# Swaps in an antibody Fv against a carboxyltransferase domain-containing protein

The target is a carboxyltransferase domain-containing protein from a Gammaproteobacteria bacterium.

Target sequence: MESKTKTLLRVPVYYSDEFGLDIEQITKTKSLTSEELINLHSNIEYEVKMIGFNPGFAYLGDLDKKLRIPRLSKPRINLLPGSVGIAENRTGIYPFGGPGGWNILGRTPLKLFDDNKENPFLIKQDMRVKFDPITKKEFESFN

Starting Fv, with heavy chain (HC) and light chain (LC) each numbered sequentially: VH: EVQLVESGGGLVQPGGSLRLSCAASGFTFGHSYMHWVRQAPGKGLEWVAAIFPSNDDTYYADSVKGRFTISADTSKNTAYLQMNSLRAEDTAVYYCSRGEIDDPEDVWGQGTLVTVSS VL: DIQMTQSPSSLSASVGDRVTITCRASQDIIYFLAWYQQKPGKAPKLLIYSAINLASGVPSRFSGSRSGTDFTLTISSLQPEDFATYYCQQLKSFPYTFGQGTKVEIK

Co-folded model of the target and the binder:
Amino acid sequence: MESKTKTLLRVPVYYSDEFGLDIEQITKTKSLTSEELINLHSNIEYEVKMIGFNPGFAYLGDLDKKLRIPRLSKPRINLLPGSVGIAENRTGIYPFGGPGGWNILGRTPLKLFDDNKENPFLIKQDMRVKFDPITKKEFESFN
Amino acid sequence: EVQLVESGGGLVQPGGSLRLSCAASGFTFGHSYMHWVRQAPGKGLEWVAAIFPSNDDTYYADSVKGRFTISADTSKNTAYLQMNSLRAEDTAVYYCSRGEIDDPEDVWGQGTLVTVSS
Amino acid sequence: DIQMTQSPSSLSASVGDRVTITCRASQDIIYFLAWYQQKPGKAPKLLIYSAINLASGVPSRFSGSRSGTDFTLTISSLQPEDFATYYCQQLKSFPYTFGQGTKVEIK
């Protein structure tokens, strides 16, 4: 019996046009409904493939091949913290606001960085991550 | 594999000009900041300039503003540093490196020497 | 601009010694800090990213830590191959300034 197993982190995500800036373009390009996109993205337990140079940004994979899409041709300059994105065969969550070139599907209310915590970065190399779709009400009342 | 190769260094007189090139391979050019970092002989590292090739956002150290211009040609996967009005204090090894927006790895070239002397 | 004040400027130590190098940022940079090792005639090599994460292939005797705007690189047991100059760099905002460097000499 293994004495060590990877921790599963469940990440609530509000998939909406409000925060999922690229949902409409992806659904059009891939001939998917929004419901299909959300199911394809959220129904996988992802592995942490690496922690990137952007502090706390974890490269999660592998995406369903139907969701494989190149980075944006021009990155955005002011992404919100908690933005959930996809690029190539990876998905990830931006811990801080700022620039980013991934296609954005939604936003999590979880804090990926909290300087008041013993372990200030939520996602670590030895985790698995699963995205749980949530409603606008759940997003707004999250605590 | 990701590679960066600098070229174009050499000897130039004060007030002269020189153009450095940084040829990139092994990644999607234009989705990373490209940086120039220099090191004068016996001195520390000094960040010089950056460009995000996809939208031509550029940034410069105060020491080079108005004299140096960073540019990129995405069709050639190459970044450039045009250095004008060169001064003795610009003598350095010039490195290019790849930036850190969404990229998981830090990559440096081996450097090219620029000597500004009469 | 964010200034990075690195200390000491140089040190001399024996193989096996614990070595500590510090950088102080002039304003909050969170964890947007990298440590580099540079040997004579070579490009800098990334040791630590995000202030605390060991870069690929870097020996576990290297570690990084943060306390507010103070950042520390530690070599727990100095080896002969650790003779080099070490730099911190903040990556929070342009210009991405470096510390002045710390030259480590092995006795």

Every structure and binding effect described here is predicted by computation, not measured.

## LC A34T

LC Ala34, in CDR-L1, rests against target Phe53. With threonine there, predicted affinity is essentially unchanged, and the starting design is kept. LC Thr34 makes no stable contact, while target Phe53 trades LC Leu91 for HC Asp106 as a neighbor, changes that may offset each other.

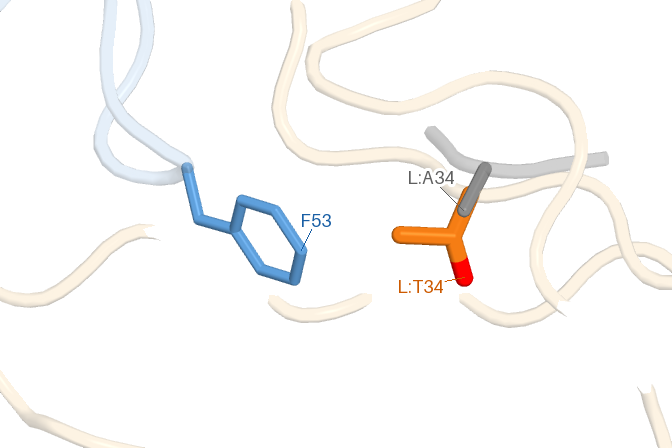
LC A34T beside target Phe53, with the old side chain gray, the new one orange and the target blue. Each close-up shows one of several predicted models, with close polar atoms joined by dashes; only those that persist from model to model count as bonds in the text.

## HC H31T/E100N and LC F32V

HC His31 in CDR-H1 lies against target Arg71 and Ser73 and hydrogen-bonds to the Leu72 backbone. HC Glu100 grazes target Phe53, and LC Phe32 meets target Pro55 and Phe96. The design is far less likely to bind, by the model, and is dropped. It cannot be placed reliably on the target, so contacts offer no explanation.

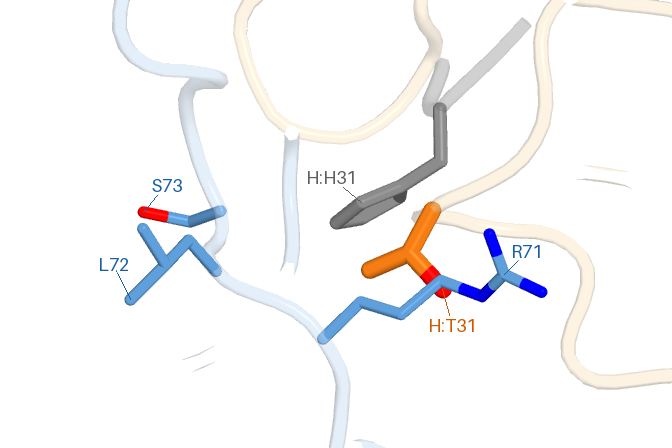
HC H31T with target Arg71, Leu72 and Ser73.

## HC G30W/E100D/P104M

HC Gly30 in CDR-H1 has no stable contact. In CDR-H3, HC Glu100 grazes target Phe53, and HC Pro104 sits against target Met50 and Tyr59. The swaps are predicted to boost binding greatly, and all are carried forward.

HC Asp100 forms a salt bridge with target Arg71, while HC Asp103 loses its own. HC Met104 contacts target Met50 and Phe53, and HC Trp30 skims target Ser73 and Pro75. The shorter acid may suit the arginine, but this design cannot separate the contributions.

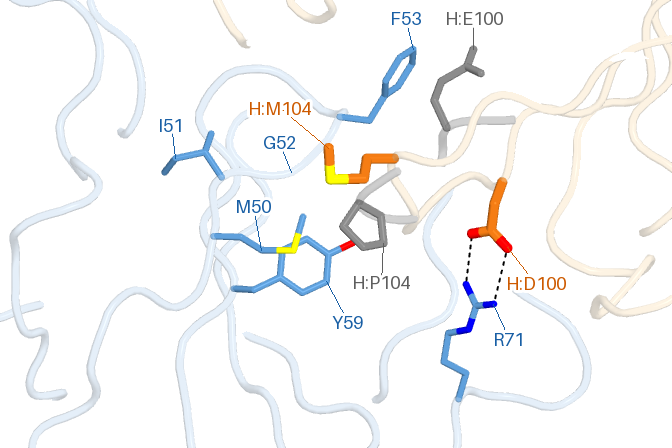
HC E100D/P104M with target Met50, Phe53, Tyr59 and Arg71.

## HC W30I/S54A/M104P

HC Trp30 skims target Ser73 and Pro75, HC Ser54 in CDR-H2 touches the same proline, and HC Met104 contacts target Met50 and Phe53. Predicted affinity is higher, making this the best design so far.

HC Ile30 and Ala54 both lean on target Pro75, and the restored HC Pro104 reaches target Met50, Gly52, Phe53 and Tyr59. Together, these compact nonpolar side chains plausibly fit the surface more closely.

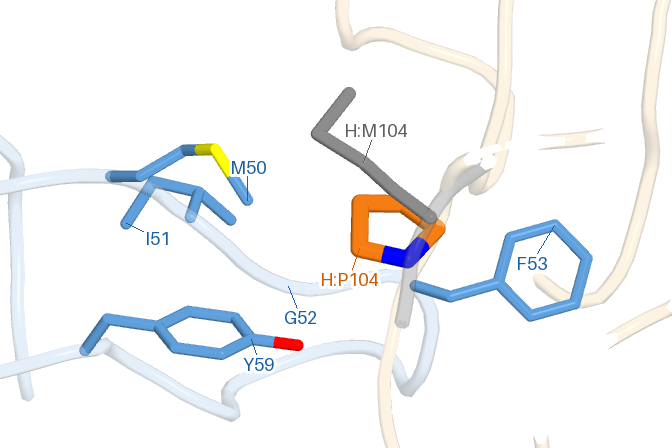
HC M104P with target Met50, Gly52, Phe53 and Tyr59.

## LC F32Y

LC Phe32 in CDR-L1 lies against target Pro55 and Phe96. Adding a hydroxyl is predicted to diminish binding sharply, so phenylalanine stays. LC Tyr32 keeps both contacts and gains a hydrogen bond to target Asn54, while LC Asn53 loses target Ile51. The new bond may not repay the cost of stripping water from the hydroxyl in largely nonpolar surroundings.

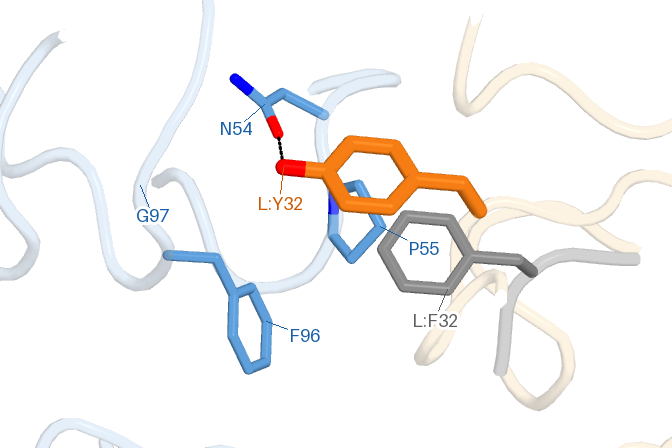
LC F32Y with target Asn54, Pro55 and Phe96.

## HC F52L/N55D/E105V

In CDR-H2, HC Phe52 covers target Ile77 and Pro99, and HC Asn55 touches the same isoleucine. HC Glu105 has no stable contact. The design is inferior by the score and is set aside. HC Asp55 retains target Ile77, but HC Leu52 only brushes it, and HC Ile30 leaves target Pro75. Lost packing is a likely cause, though the charge changes may also matter.

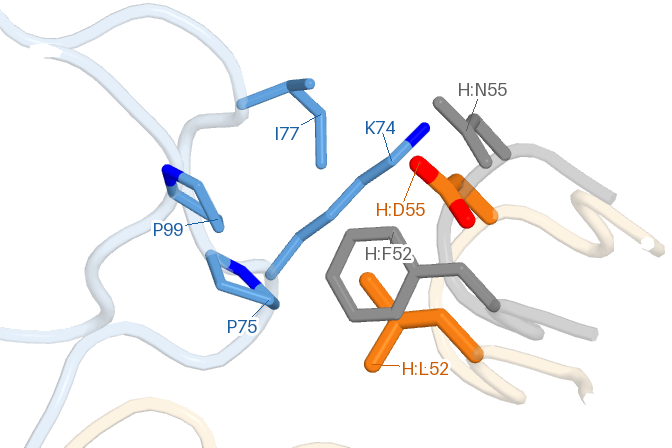
HC F52L/N55D with target Pro75, Ile77 and Pro99.

## HC P53V

HC Pro53 in CDR-H2 makes no lasting contact with the target. The valine design is predicted to bind more tightly and becomes the best design so far. HC Val53 also lacks a stable contact, but HC Ile30 gains target Lys74 as HC Pro104 loses target Gly52. The effect appears indirect: removing proline's backbone constraint may let neighboring loops settle differently.

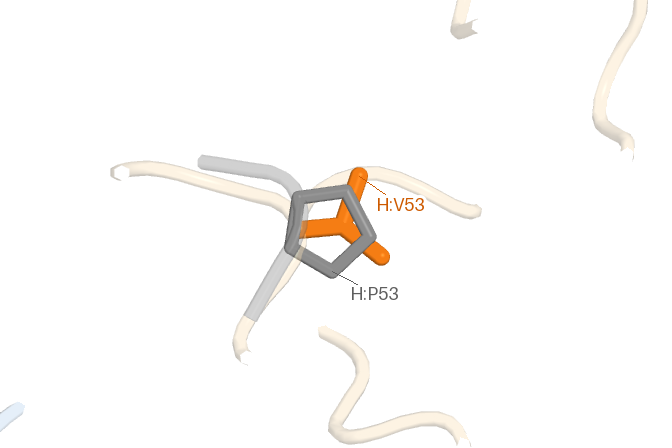
HC P53V, with no target residue near enough to draw.

## LC F32M/Y49K/I52F

LC Phe32 touches target Pro55, and LC Ile52 in CDR-L2 touches target Phe121. Framework residue LC Tyr49 lies along target Ile51, Gly52 and Phe53, hydrogen-bonding to the Ile51 backbone. Predicted affinity is much lower, and the swaps are discarded.

LC Met32 has no stable contact, LC Lys49 keeps only target Phe53, and LC Phe52 shifts to target Asn119 and Pro120. LC positions 49 and 50 both lose their hydrogen bonds to the target backbone, probably compounding the loss of aromatic packing.

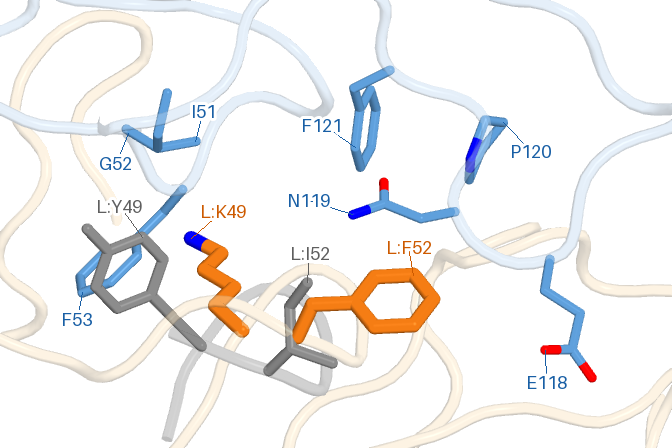
LC Y49K/I52F with target Ile51 to Phe53 and Glu118 to Phe121.

## HC A54T

HC Ala54 rests on target Pro75. The threonine design is about equal by the score, and alanine is retained. HC Thr54 additionally reaches target Lys74 and Ile77, and HC His31 gains a hydrogen bond to target Arg71. There seems to be room for a slightly larger residue, although the added contacts bring no evident benefit.

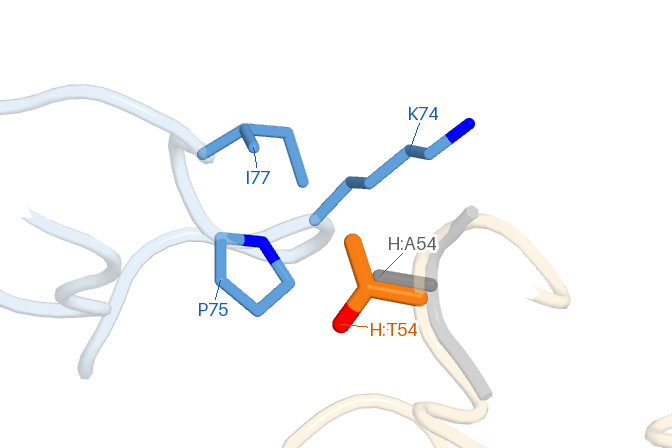
HC A54T with target Lys74, Pro75 and Ile77.

## HC H31L/D100N and LC S50F

HC His31 contacts target Arg71, Pro75 and Gly101 and bonds to the Leu72 backbone. HC Asp100 pairs with target Arg71, and LC Ser50 in CDR-L2 hydrogen-bonds to the backbone of target Phe53. By the model, this design is much less likely to bind, and it is not kept.

No reliable arrangement of the complex emerges. Chemistry suggests a reason: leucine and phenylalanine side chains cannot make those hydrogen bonds, and asparagine lacks the charge for a salt bridge.

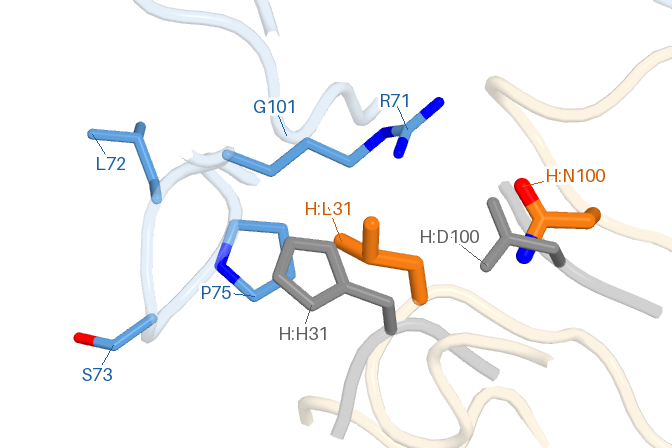
HC H31L/D100N with target Arg71, Leu72, Pro75 and Gly101.

## HC F52I/I101V and LC Y31I

HC Phe52 covers target Ile77 and Pro99, and HC Ile101 meets target Pro75, Pro99 and Gly100. LC Tyr31 in CDR-L1 spans target Pro55, Phe113, Pro120 and Phe121. The design is predicted to bind more weakly and is dropped.

HC Val101 keeps the same partners, but HC Ile52 only grazes its own, and LC Ile31 loses target Phe113 and Pro120. Isoleucine probably cannot match the breadth of either ring.

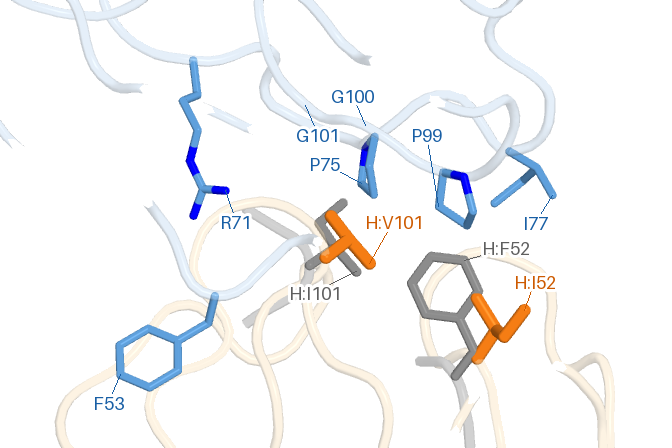
HC F52I/I101V with target Pro75, Ile77, Pro99 and Gly100.

## HC Y33H/D103N and LC N53S

HC Tyr33 brushes target Pro99, HC Asp103 lightly meets target Phe53 and Tyr59, and LC Asn53 rests on target Ile51. The result is far inferior by the score, so none of the swaps is kept.

HC Asn103 hydrogen-bonds to target Tyr59, but HC His33 and LC Ser53 make no stable contact, and LC Tyr49 loses its packing against target Ile51. The original residues may support the interface more than their modest contacts suggest.

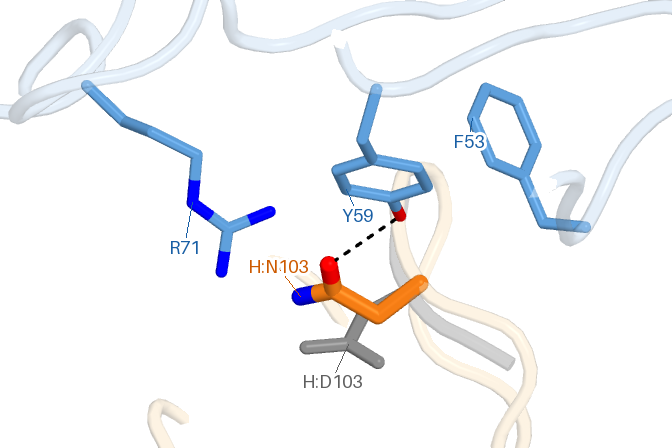
HC D103N with target Phe53, Tyr59 and Arg71.

## HC H31M/F52S and LC I30W

HC His31 bonds to the backbone of target Leu72, HC Phe52 covers target Ile77 and Pro99, and LC Ile30 touches target Phe113. These swaps are predicted to diminish binding greatly and are discarded.

LC Trp30 spreads over target Pro55, Phe96, Phe113 and Phe121 and hydrogen-bonds to Asp115. However, HC Met31 packs without the backbone bond, HC Ser52 loses contact, and LC Tyr31 leaves target Phe113. These losses may outweigh anything the tryptophan adds.

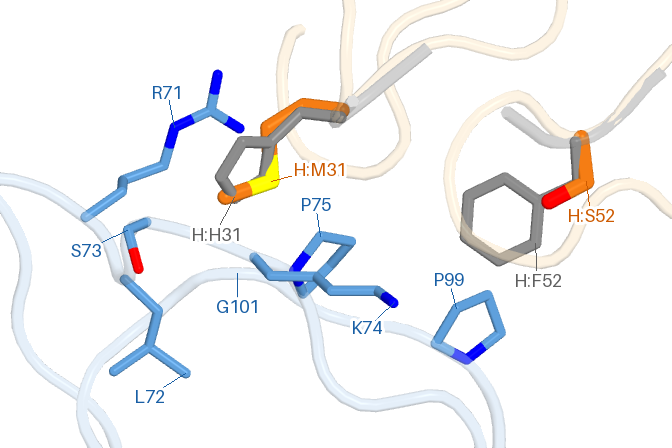
HC H31M/F52S with target Arg71, Leu72, Pro75 and Pro99.

## LC Y49R/S50Y/I52D

LC Tyr49 and Ser50 hydrogen-bond to the target backbone at Ile51 and Phe53, respectively, and LC Ile52 touches target Phe121. Predicted affinity is lower, and the best design so far stands. LC Tyr50 keeps its backbone bond and extends to target Asn54 and Pro55, but LC Arg49 merely grazes target Gly52, and LC Asp52 has no stable partner. Charged side chains seem poorly suited to these nonpolar patches.

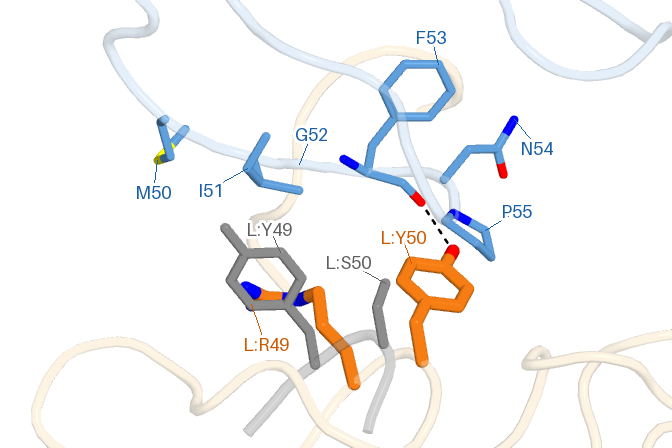
LC Y49R/S50Y with target Met50 to Pro55.

## HC D100E

HC Asp100 forms a salt bridge with target Arg71. With the side chain one methylene longer, the design is predicted to bind more weakly, so aspartate stays. HC Glu100 preserves the bridge, but LC Tyr49 and Asn53 lose their packing against target Ile51. Since charge is unchanged, the preference is probably geometric, and it suggests that HC E100D contributed to the earlier gain.

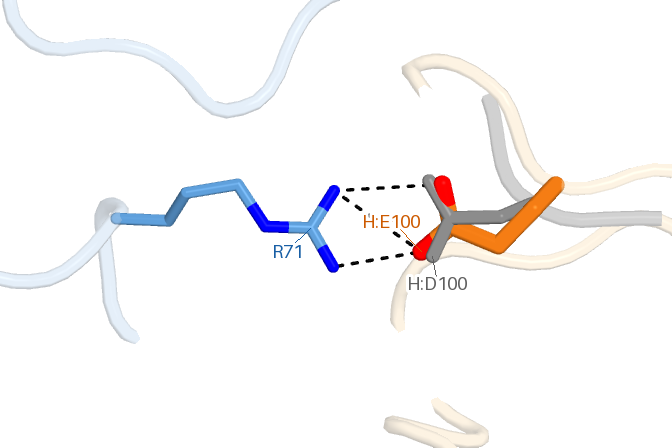
HC D100E with target Arg71.

## HC A54D and LC I30T/Y31H

HC Ala54 touches target Pro75, LC Ile30 touches target Phe113, and LC Tyr31 spans target Pro55, Phe113, Pro120 and Phe121. By the score, the design is greatly inferior, and it is set aside.

HC Asp54 gains a salt bridge to target Lys74. LC Thr30 retains target Phe113, but LC His31 loses it, and HC Phe52 loses target Ile77. The new charge pair apparently fails to compensate for poorer hydrophobic packing.

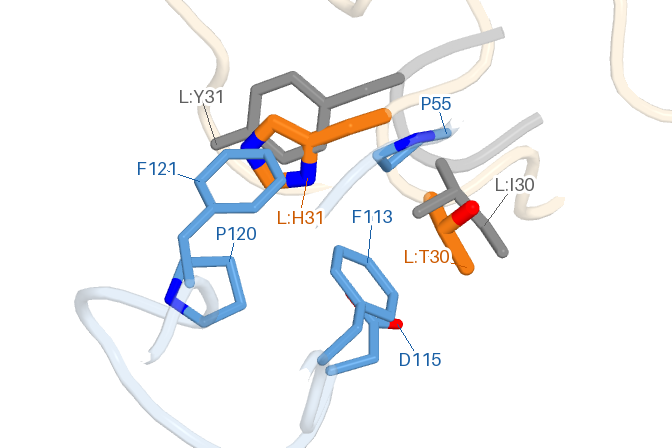
LC I30T/Y31H with target Pro55, Phe113, Pro120 and Phe121.

## HC P104V and LC I52H/N53T

HC Pro104 sits against target Met50, Phe53 and Tyr59, while LC Ile52 and Asn53 touch target Phe121 and Ile51, respectively. The design is less likely to bind, by the model, and is not adopted. HC Val104 exchanges target Tyr59 for Gly52, and LC His52 and Thr53 only skim their partners. Looser packing across these sites may account for the decline.

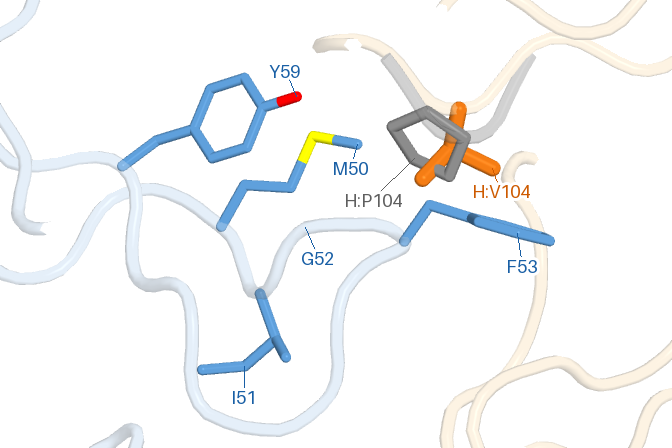
HC P104V with target Met50, Gly52, Phe53 and Tyr59.

## HC G30I/P53V/S54A/E100D

The best design overall is the one produced by HC P53V. It carries HC G30I/P53V/S54A/E100D with an unchanged LC, has a confidently modelled interface, and is predicted to bind far more tightly than the starting design.

Final Fv: VH: EVQLVESGGGLVQPGGSLRLSCAASGFTFIHSYMHWVRQAPGKGLEWVAAIFVANDDTYYADSVKGRFTISADTSKNTAYLQMNSLRAEDTAVYYCSRGDIDDPEDVWGQGTLVTVSS VL: DIQMTQSPSSLSASVGDRVTITCRASQDIIYFLAWYQQKPGKAPKLLIYSAINLASGVPSRFSGSRSGTDFTLTISSLQPEDFATYYCQQLKSFPYTFGQGTKVEIK

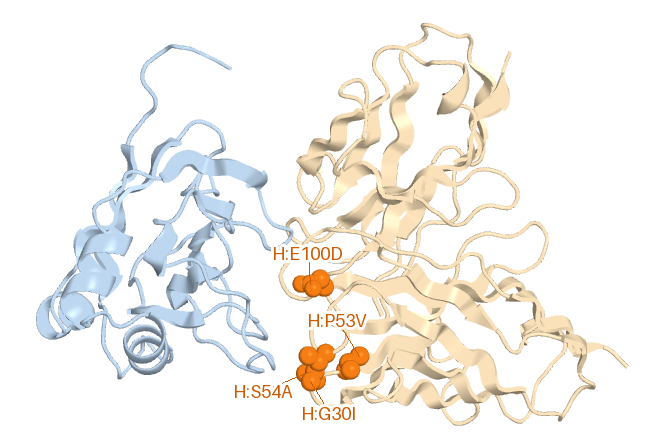
The whole final complex, with the target pale blue, the binder pale orange and side chains that differ from the start as orange spheres.

Around target Arg71, the predictions favor aspartates at HC 100 and 102, with aspartate preferred over glutamate at HC 100. HC Asp102, never swapped, also hydrogen-bonds to target Tyr59, Tyr94 and Gly101, while HC His31 bonds to the backbone of target Leu72. Near target Pro75 they favor compact nonpolar residues such as HC Ile30 and Ala54, with valine rather than proline at HC 53. HC Pro104 appears to suit target Met50, Phe53 and Tyr59.

They also favor aromatic rings on the nonpolar patches: HC Phe52 on target Ile77 and Pro99, LC Tyr31 on target Phe113, Pro120 and Phe121, LC Phe32 on target Pro55, and LC Tyr49 along target Ile51 to Phe53, where it and LC Ser50 bond to the backbone.

They disfavor a hydroxyl on the LC 32 ring. On the weaker evidence of combined swaps, they also disfavor removing these rings, replacing HC His31, neutralizing HC Asp100 or Asp103, and placing charges at LC 49 or 52. An added hydrogen bond or salt bridge is no guarantee of higher predicted affinity, particularly when existing packing is lost.